Designing a minibinder against a putative acyl-CoA N-acyltransferase

The target is a putative acyl-CoA N-acyltransferase from Gammaproteobacteria.

Target sequence: MIKLTRIASTSIPIDLLLEADPDTSAIEQYLHQAHCFAVTENDTVLAACVCKPTSETECELMNIGVWPSQQGRKLGSQLLNFTIEELKKEGFKKVSLGTGTFGHQLTFYQRAGFRVIRVERDYFLEHYPEPIFENGIQHKDRLWLELDLEN

Starting binder sequence: SYHMDLAQFREMLRFLAVNPDADAFGDHVAAEAGDDISPEERAEMREYIRRMAQRVLDLRRRMGGEAQQ

A model of the two together, with the target as the first chain:
Amino acid sequence: MIKLTRIASTSIPIDLLLEADPDTSAIEQYLHQAHCFAVTENDTVLAACVCKPTSETECELMNIGVWPSQQGRKLGSQLLNFTIEELKKEGFKKVSLGTGTFGHQLTFYQRAGFRVIRVERDYFLEHYPEPIFENGIQHKDRLWLELDLEN
Amino acid sequence: SYHMDLAQFREMLRFLAVNPDADAFGDHVAAEAGDDISPEERAEMREYIRRMAQRVLDLRRRMGGEAQQ
């Protein structure tokens, strides 16, 4: 039976976060004082989500990852919905995140009600130490998405 | 020019989970590139891949070391 729960950031396998985000320099930092959530099965972490408070009422979703062997079980969407509800309980009014201008992750967030607020041109060129390619296309611009939790 | 696609980055994670040796992965990728690239391009590819692998290994070491304390 799978369970959705809060977990300590130290319980998240680092490779699970790297599956979703190759930013090796950032991962260690955003785990500091983060709100972390997981899908577990028999105490094994199958998926994890890391959120960093940016103010008393705003939180940034830094990473959400699902092991490739566990994809197709809707674990990512269940975890995202659980995370949103837990952040509401904590008093957060807005959840924000950045993602690429193409790829599976954009529609994943849009289905949960996130909306594009702005485009940050050249974000991936300026903030990652190496070029990031997906399916032969270089990521350059980042979309900033937000979800209003008060509705 | 040399770049690591996200698919290759994820392959690197799996390789390093079994063989945590950045030079071994650099050699592996350079060998798979075949004979159509110059020796200089091969060397540049190898060093780029080795550096990326080493960053992963260093991150794992720092995070794993804290878990053991």
């Amino acid at each position: 039976m799978i369970k959705l729960t809060r977990i300590a950031s130290t319980s998240i396998p680092i490779d699970l976060l790297l599956e979703a985000d190759p930013d090796t320099s950032a991962i260690e930092q955003y785990l500091h004082q983060a709100h972390c959530f997981a899908v577990t099965e028999n105490d094994t972490v199958l998926a994890a989500c890391v959120c960093k408070p940016t103010s008393e009422t705003e939180c940034e979703l830094m990473n959400i990852g699902v092991w490739p062997s566990q994809q197709g079980r809707k674990l990512g969407s269940q975890l995202l919905n659980f995370t949103i509800e837990e952040l509401k309980k904590e008093g957060f009014k807005k959840v924000s995140l950045g993602t690429g201008t193409f790829g599976h992750q954009l529609t994943f967030y849009q289905r949960a009600g996130f909306r594009v607020i702005r485009v940050e041109r050249d974000y991936f060129l300026e903030h990652y130490p190496e070029p990031i390619f997906e399916n032969g296309i270089q990521h350059k611009d980042r979309l900033w998405l937000e979800l209003d939790l008060e509705n | 020019s040399y770049h690591m696609d996200l698919a290759q980055f994820r392959e690197m994670l799996r390789f390093l989970a079994v063989n945590p040796d950045a030079d071994a992965f650099g050699d592996h990728v350079a060998a798979e590139a075949g004979d159509d690239i110059s020796p200089e391009e091969r060397a540049e590819m190898r060093e780029y891949i080795r550096r990326m692998a080493q960053r992963v290994l260093d991150l794992r070491r720092r995070m794993g070391g804290e878990a053991q304390q």

Every structure and binding effect described here is predicted by computation, not measured.

1. Problem: What do H3Y, P20D and D58R do to the starting binder, our first parent sequence? Solution: The mutant is predicted to bind worse and is set aside. Of these positions, only the loop residue H3 has a steady partner, target F133. The mutant cannot be placed reliably, so no single substitution can be blamed.

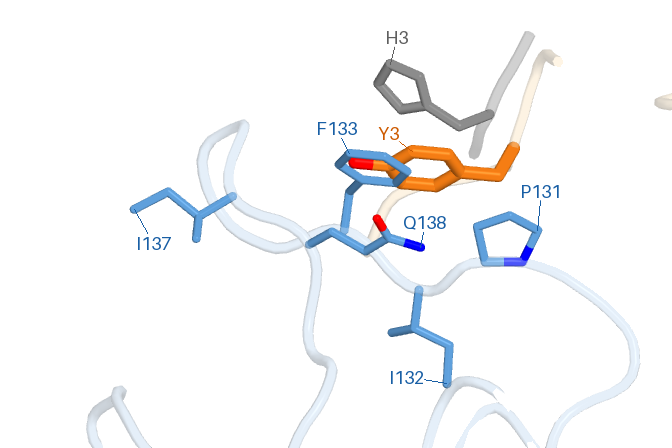
H3Y overlaid on the parent's pose near target P131, I132 and F133, with the old side chain gray, the new one orange and target residues blue. The close-ups each come from a single predicted structure, whose polar contacts are dashed; only those that persist from model to model count as bonds in the text.

2. Problem: How do L6M, R55M and L59H fare together? Solution: Predicted binding is reduced. In the parent, L6 and L59 rest on largely nonpolar target patches, while R55 forms a salt bridge with target E130. Removing that charge and making position 59 more polar could both hurt, though the new arrangement is uncertain.

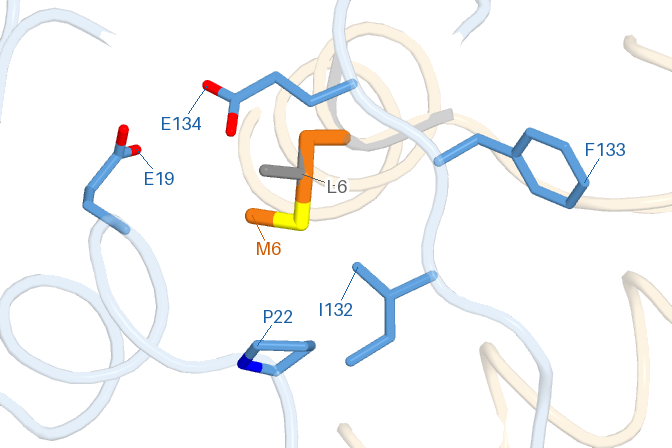
L6M beside target P22, I132, F133 and E134.

3. Problem: What happens with M52R, in helix 3? Solution: It is predicted to stabilize the complex, and this mutant becomes the parent sequence. Arginine lies against target E130 as methionine does, and binder Y48 gains a hydrogen bond to that glutamate. A positive charge may suit this acidic spot, although R52 forms no salt bridge.

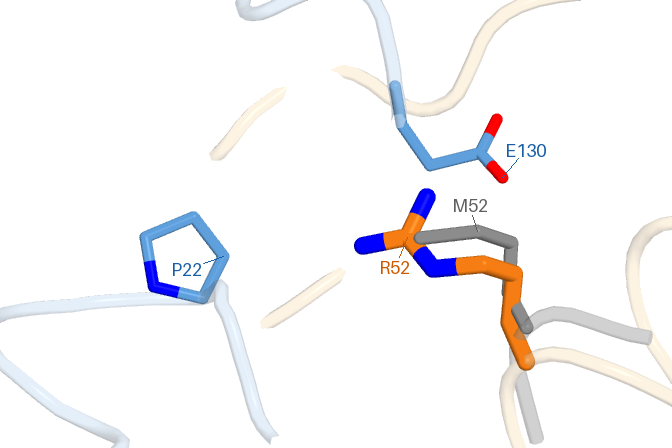
M52R with target P22 and E130.

4. Problem: What if helix 3 takes R52V, V56I and E66L? Solution: The mutant is expected to be a much weaker binder. The parent's R52 meets target E130, V56 meets target L18, and E66 grazes target T10. With no dependable model of the new complex, the cause remains open.

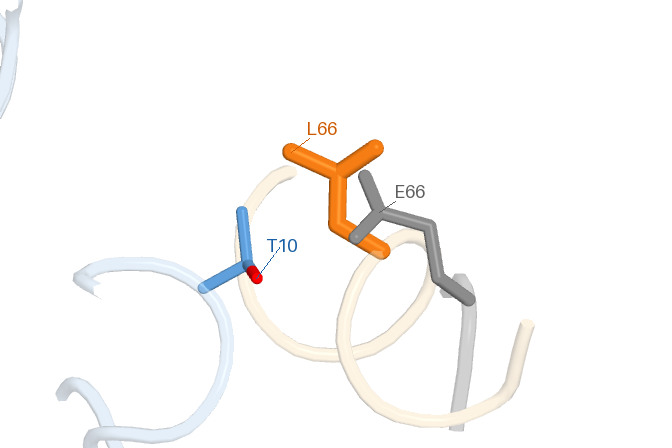
E66L overlaid on the parent's pose near target T10.

5. Problem: How does the binder respond to F9D and R60G? Solution: Predicted binding is sharply reduced, with no clear docking position. The parent's F9, in helix 1, covers target L18 and P22, a greasy surface ill suited to aspartate. Glycine removes binder R60's packing against target I14 and its salt bridge to D15, so either substitution could be responsible.

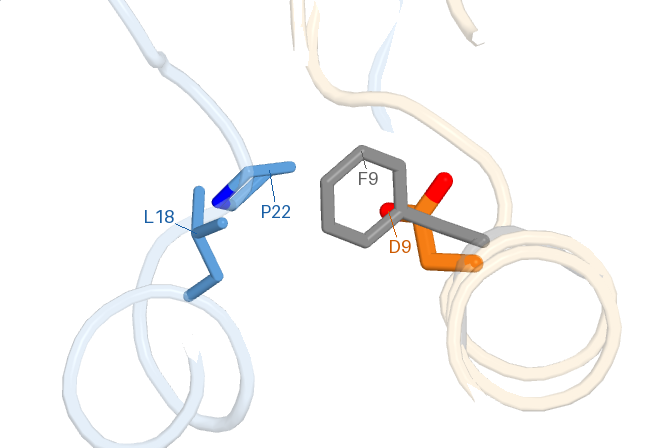
F9D superimposed on the parent's pose beside target L18 and P22.

6. Problem: What does A30D do in helix 2? Solution: Predicted binding is essentially unchanged, and the parent sequence stays. Neither side chain makes lasting contact with the target. A salt bridge appears between binder R51 and target E130, without evident benefit.

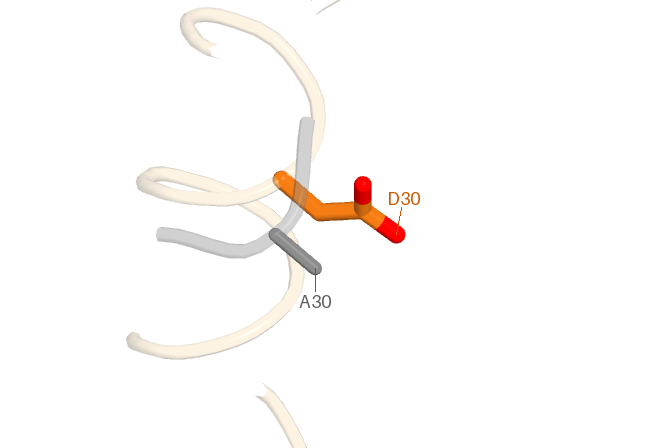
A30D, with no target residue close enough to draw.

7. Problem: What comes of pairing H3P with R60Q? Solution: The pair is predicted to destabilize the complex greatly, leaving its geometry unresolved. Proline may distort the binder loop that meets target F133, and neutral glutamine cannot keep the salt bridge to target D15.

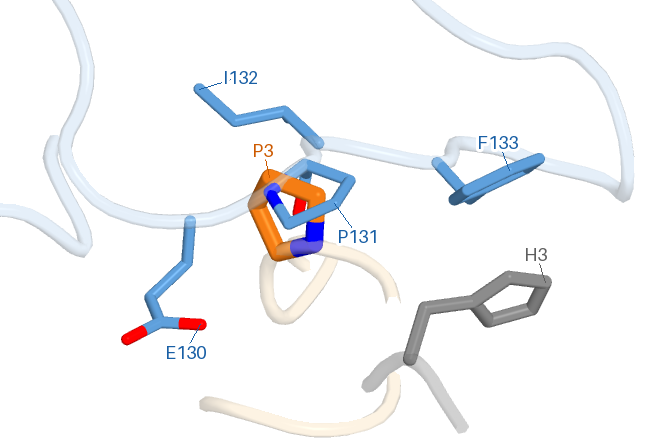
H3P overlaid on the parent's pose near target E130, P131, I132 and F133.

8. Problem: How does H3Q fare alone? Solution: It is predicted to bind worse. Glutamine still touches target F133 and also reaches P131, so an added contact need not help. Histidine's flat ring may simply fit the phenylalanine better.

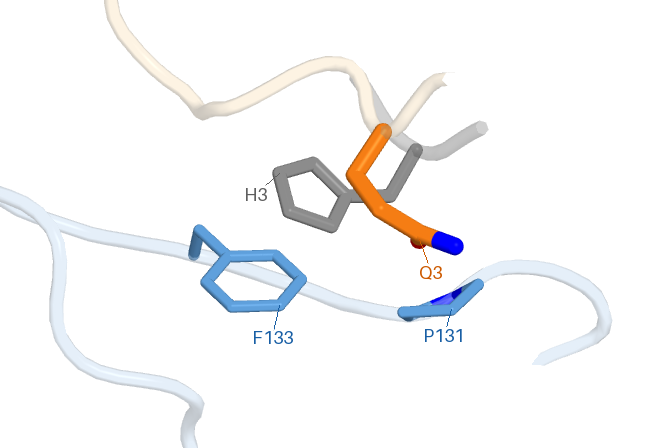
H3Q beside target P131 and F133.

9. Problem: What is the effect of Y48F, in helix 3? Solution: The mutant is predicted to bind about as well as the parent and is not kept. Phenylalanine still leans on target E130 but lacks the hydroxyl that hydrogen-bonds to it, suggesting that this bond contributes little.

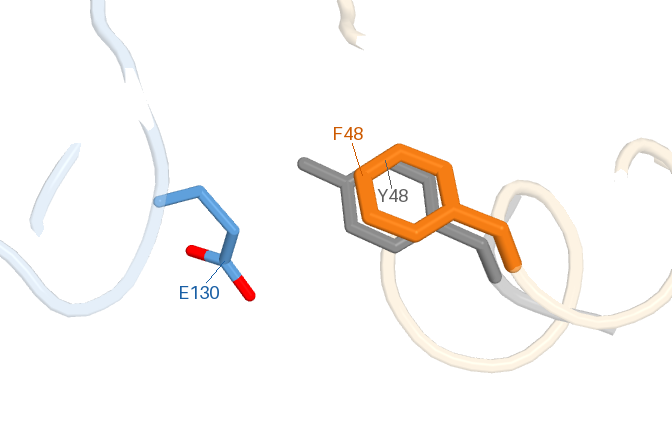
Y48F next to target E130.

10. Problem: What follows from combining D5A, F9L and R52E? Solution: A far weaker binder is expected, and its placement is unreliable. The parent's loop residue D5 hydrogen-bonds to the backbone of target N135 and G136, which alanine's side chain cannot do. Leucine offers target L18 and P22 less surface, and glutamate may repel target E130, but these effects cannot be separated.

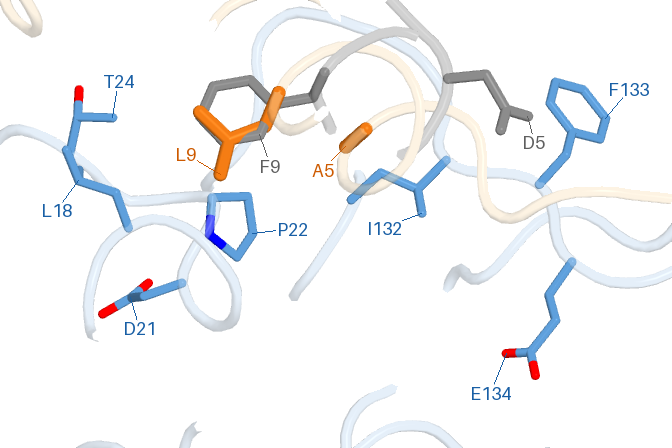
D5A and F9L among target residues including L18, P22, F133 and E134.

11. Problem: What does L6V change in helix 1? Solution: Predicted binding stays about level, so the parent is retained. The shorter valine loses contact with target P22 and I132 but keeps E134 and the backbone hydrogen bond to F133. That bond may matter more than side-chain reach.

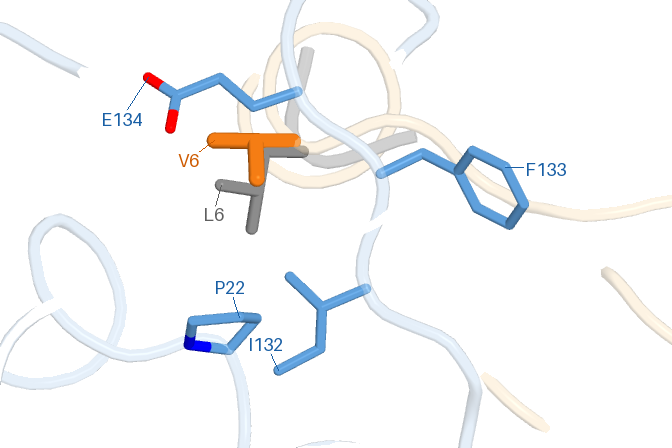
L6V with target P22, I132, F133 and E134.

12. Problem: What happens when A30D is joined by M45R, in helix 3? Solution: Predicted binding is improved, and both enter the parent sequence. Neither residue steadily touches the target, and binder D5 loses its hydrogen bonds to target N135 and G136, so the contacts do not explain the gain. Since A30D alone is neutral, M45R seems to contribute, by itself or in combination.

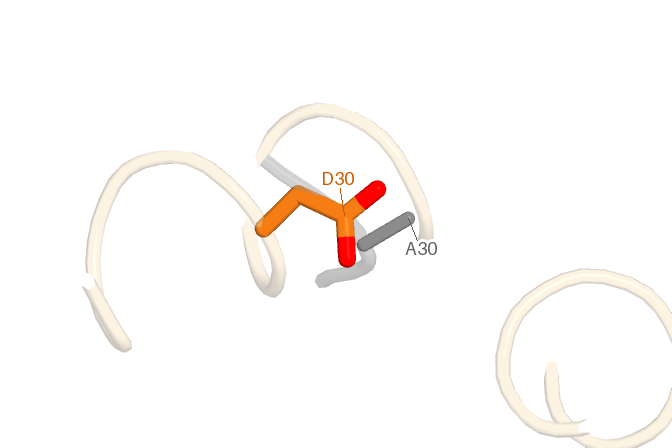
A30D, with no target residue within drawing range.

13. Problem: How does this parent take R52Q? Solution: The mutant is predicted to bind much worse. Glutamine still sits against target E130, but the positive charge is gone, as is binder Y48's hydrogen bond to E130. Given the neutral result for Y48F, that bond alone is an unlikely explanation.

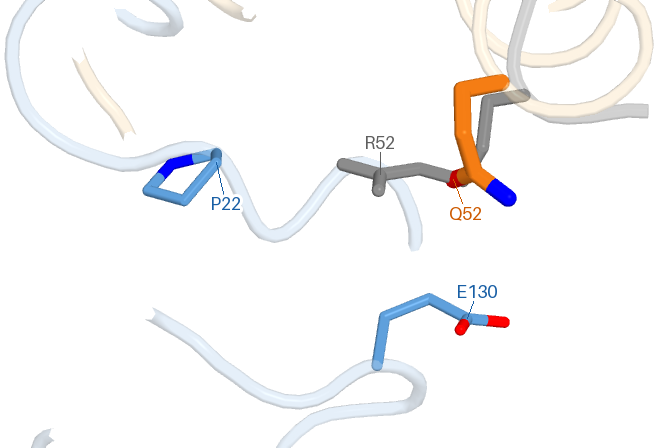
R52Q near target P22 and E130.

14. Problem: What does V56N do in helix 3? Solution: It is predicted to destabilize the complex severely, and no trustworthy pose emerges. The parent's valine only brushes target L18 and T24. Polar asparagine may be costly beside that leucine, or may weaken the binder's own helix.

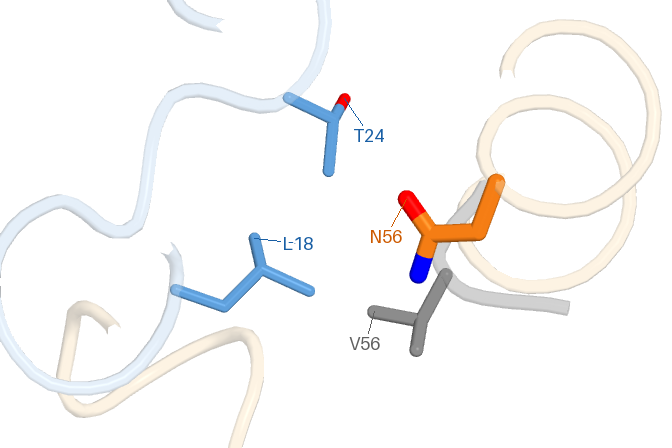
V56N superimposed on the parent's pose beside target L18 and T24.

15. Problem: What about M12L with L13R, both in helix 1? Solution: Predicted binding is greatly reduced. Position 12 has no steady target partner either way. R13 keeps leucine's contacts with target L18 and E19 and adds a salt bridge to E19. However, binder R14 loses its own bridge to E19, and binder R10 loses its hydrogen bond to that residue's backbone. The arginines may be competing for one glutamate.

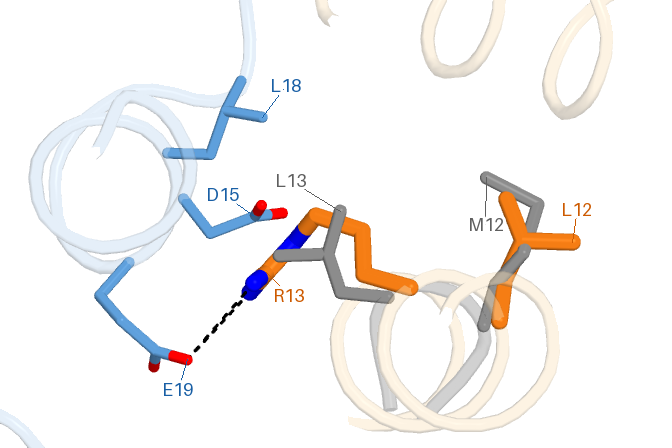
M12L and L13R with target D15, L18 and E19.

16. Problem: What results from R52Q together with G64E and G65E? Solution: The mutant is expected to be a stronger binder and becomes the parent sequence. Q52 only skims target E130, and binder Y48 again loses its hydrogen bond, while binder D5 regains contact with target E134 and its bonds to N135 and G136. Neither new glutamate steadily touches the target. Because R52Q alone does so poorly, the glycine replacements appear to compensate, perhaps by firming up helix 3.

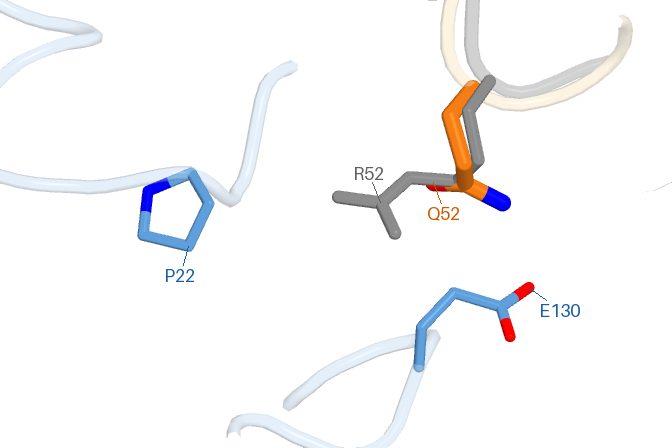
R52Q alongside target P22 and E130.

Mutant 16 is the best design overall and is predicted to bind far better than the starting binder. Relative to that start, it carries A30D, M45R, M52Q, G64E and G65E.

Final binder sequence: SYHMDLAQFREMLRFLAVNPDADAFGDHVDAEAGDDISPEERAERREYIRRQAQRVLDLRRRMEEEAQQ

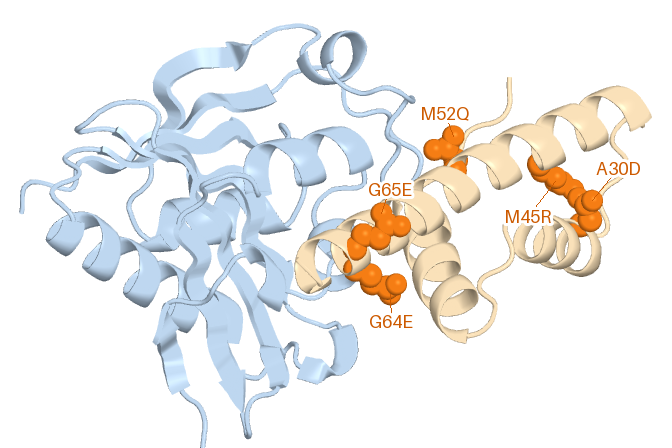
The final complex, with the target pale blue, the binder pale orange and side chains that differ from the start as orange spheres.

The predictions favor a nonpolar center, with binder F9, L13, V56, L59 and M63 covering the target surface around I14, L18 and P22. Mutants that put polar or charged residues at 9, 13, 56 or 59 all fare worse, though only V56N is tested alone. Near the binder's N-terminus, H3, D5 and L6 hold the target loop around F133. Histidine is preferred to glutamine at position 3, while position 6 accepts leucine or valine with its backbone hydrogen bond intact.

Around that center, the models favor arginines facing the target's acids: binder R10 with E19, R51 and R55 with E130, R60 with D15, and R62 with E28. Binder position 48 takes either tyrosine or phenylalanine. Position 52 depends on context, with arginine beating methionine and glutamine succeeding only alongside G64E and G65E, so residues outside the interface deserve attention too. The predictions argue against making the center polar and, more tentatively because those substitutions come in groups, against removing R55 or R60 or crowding another arginine around target E19.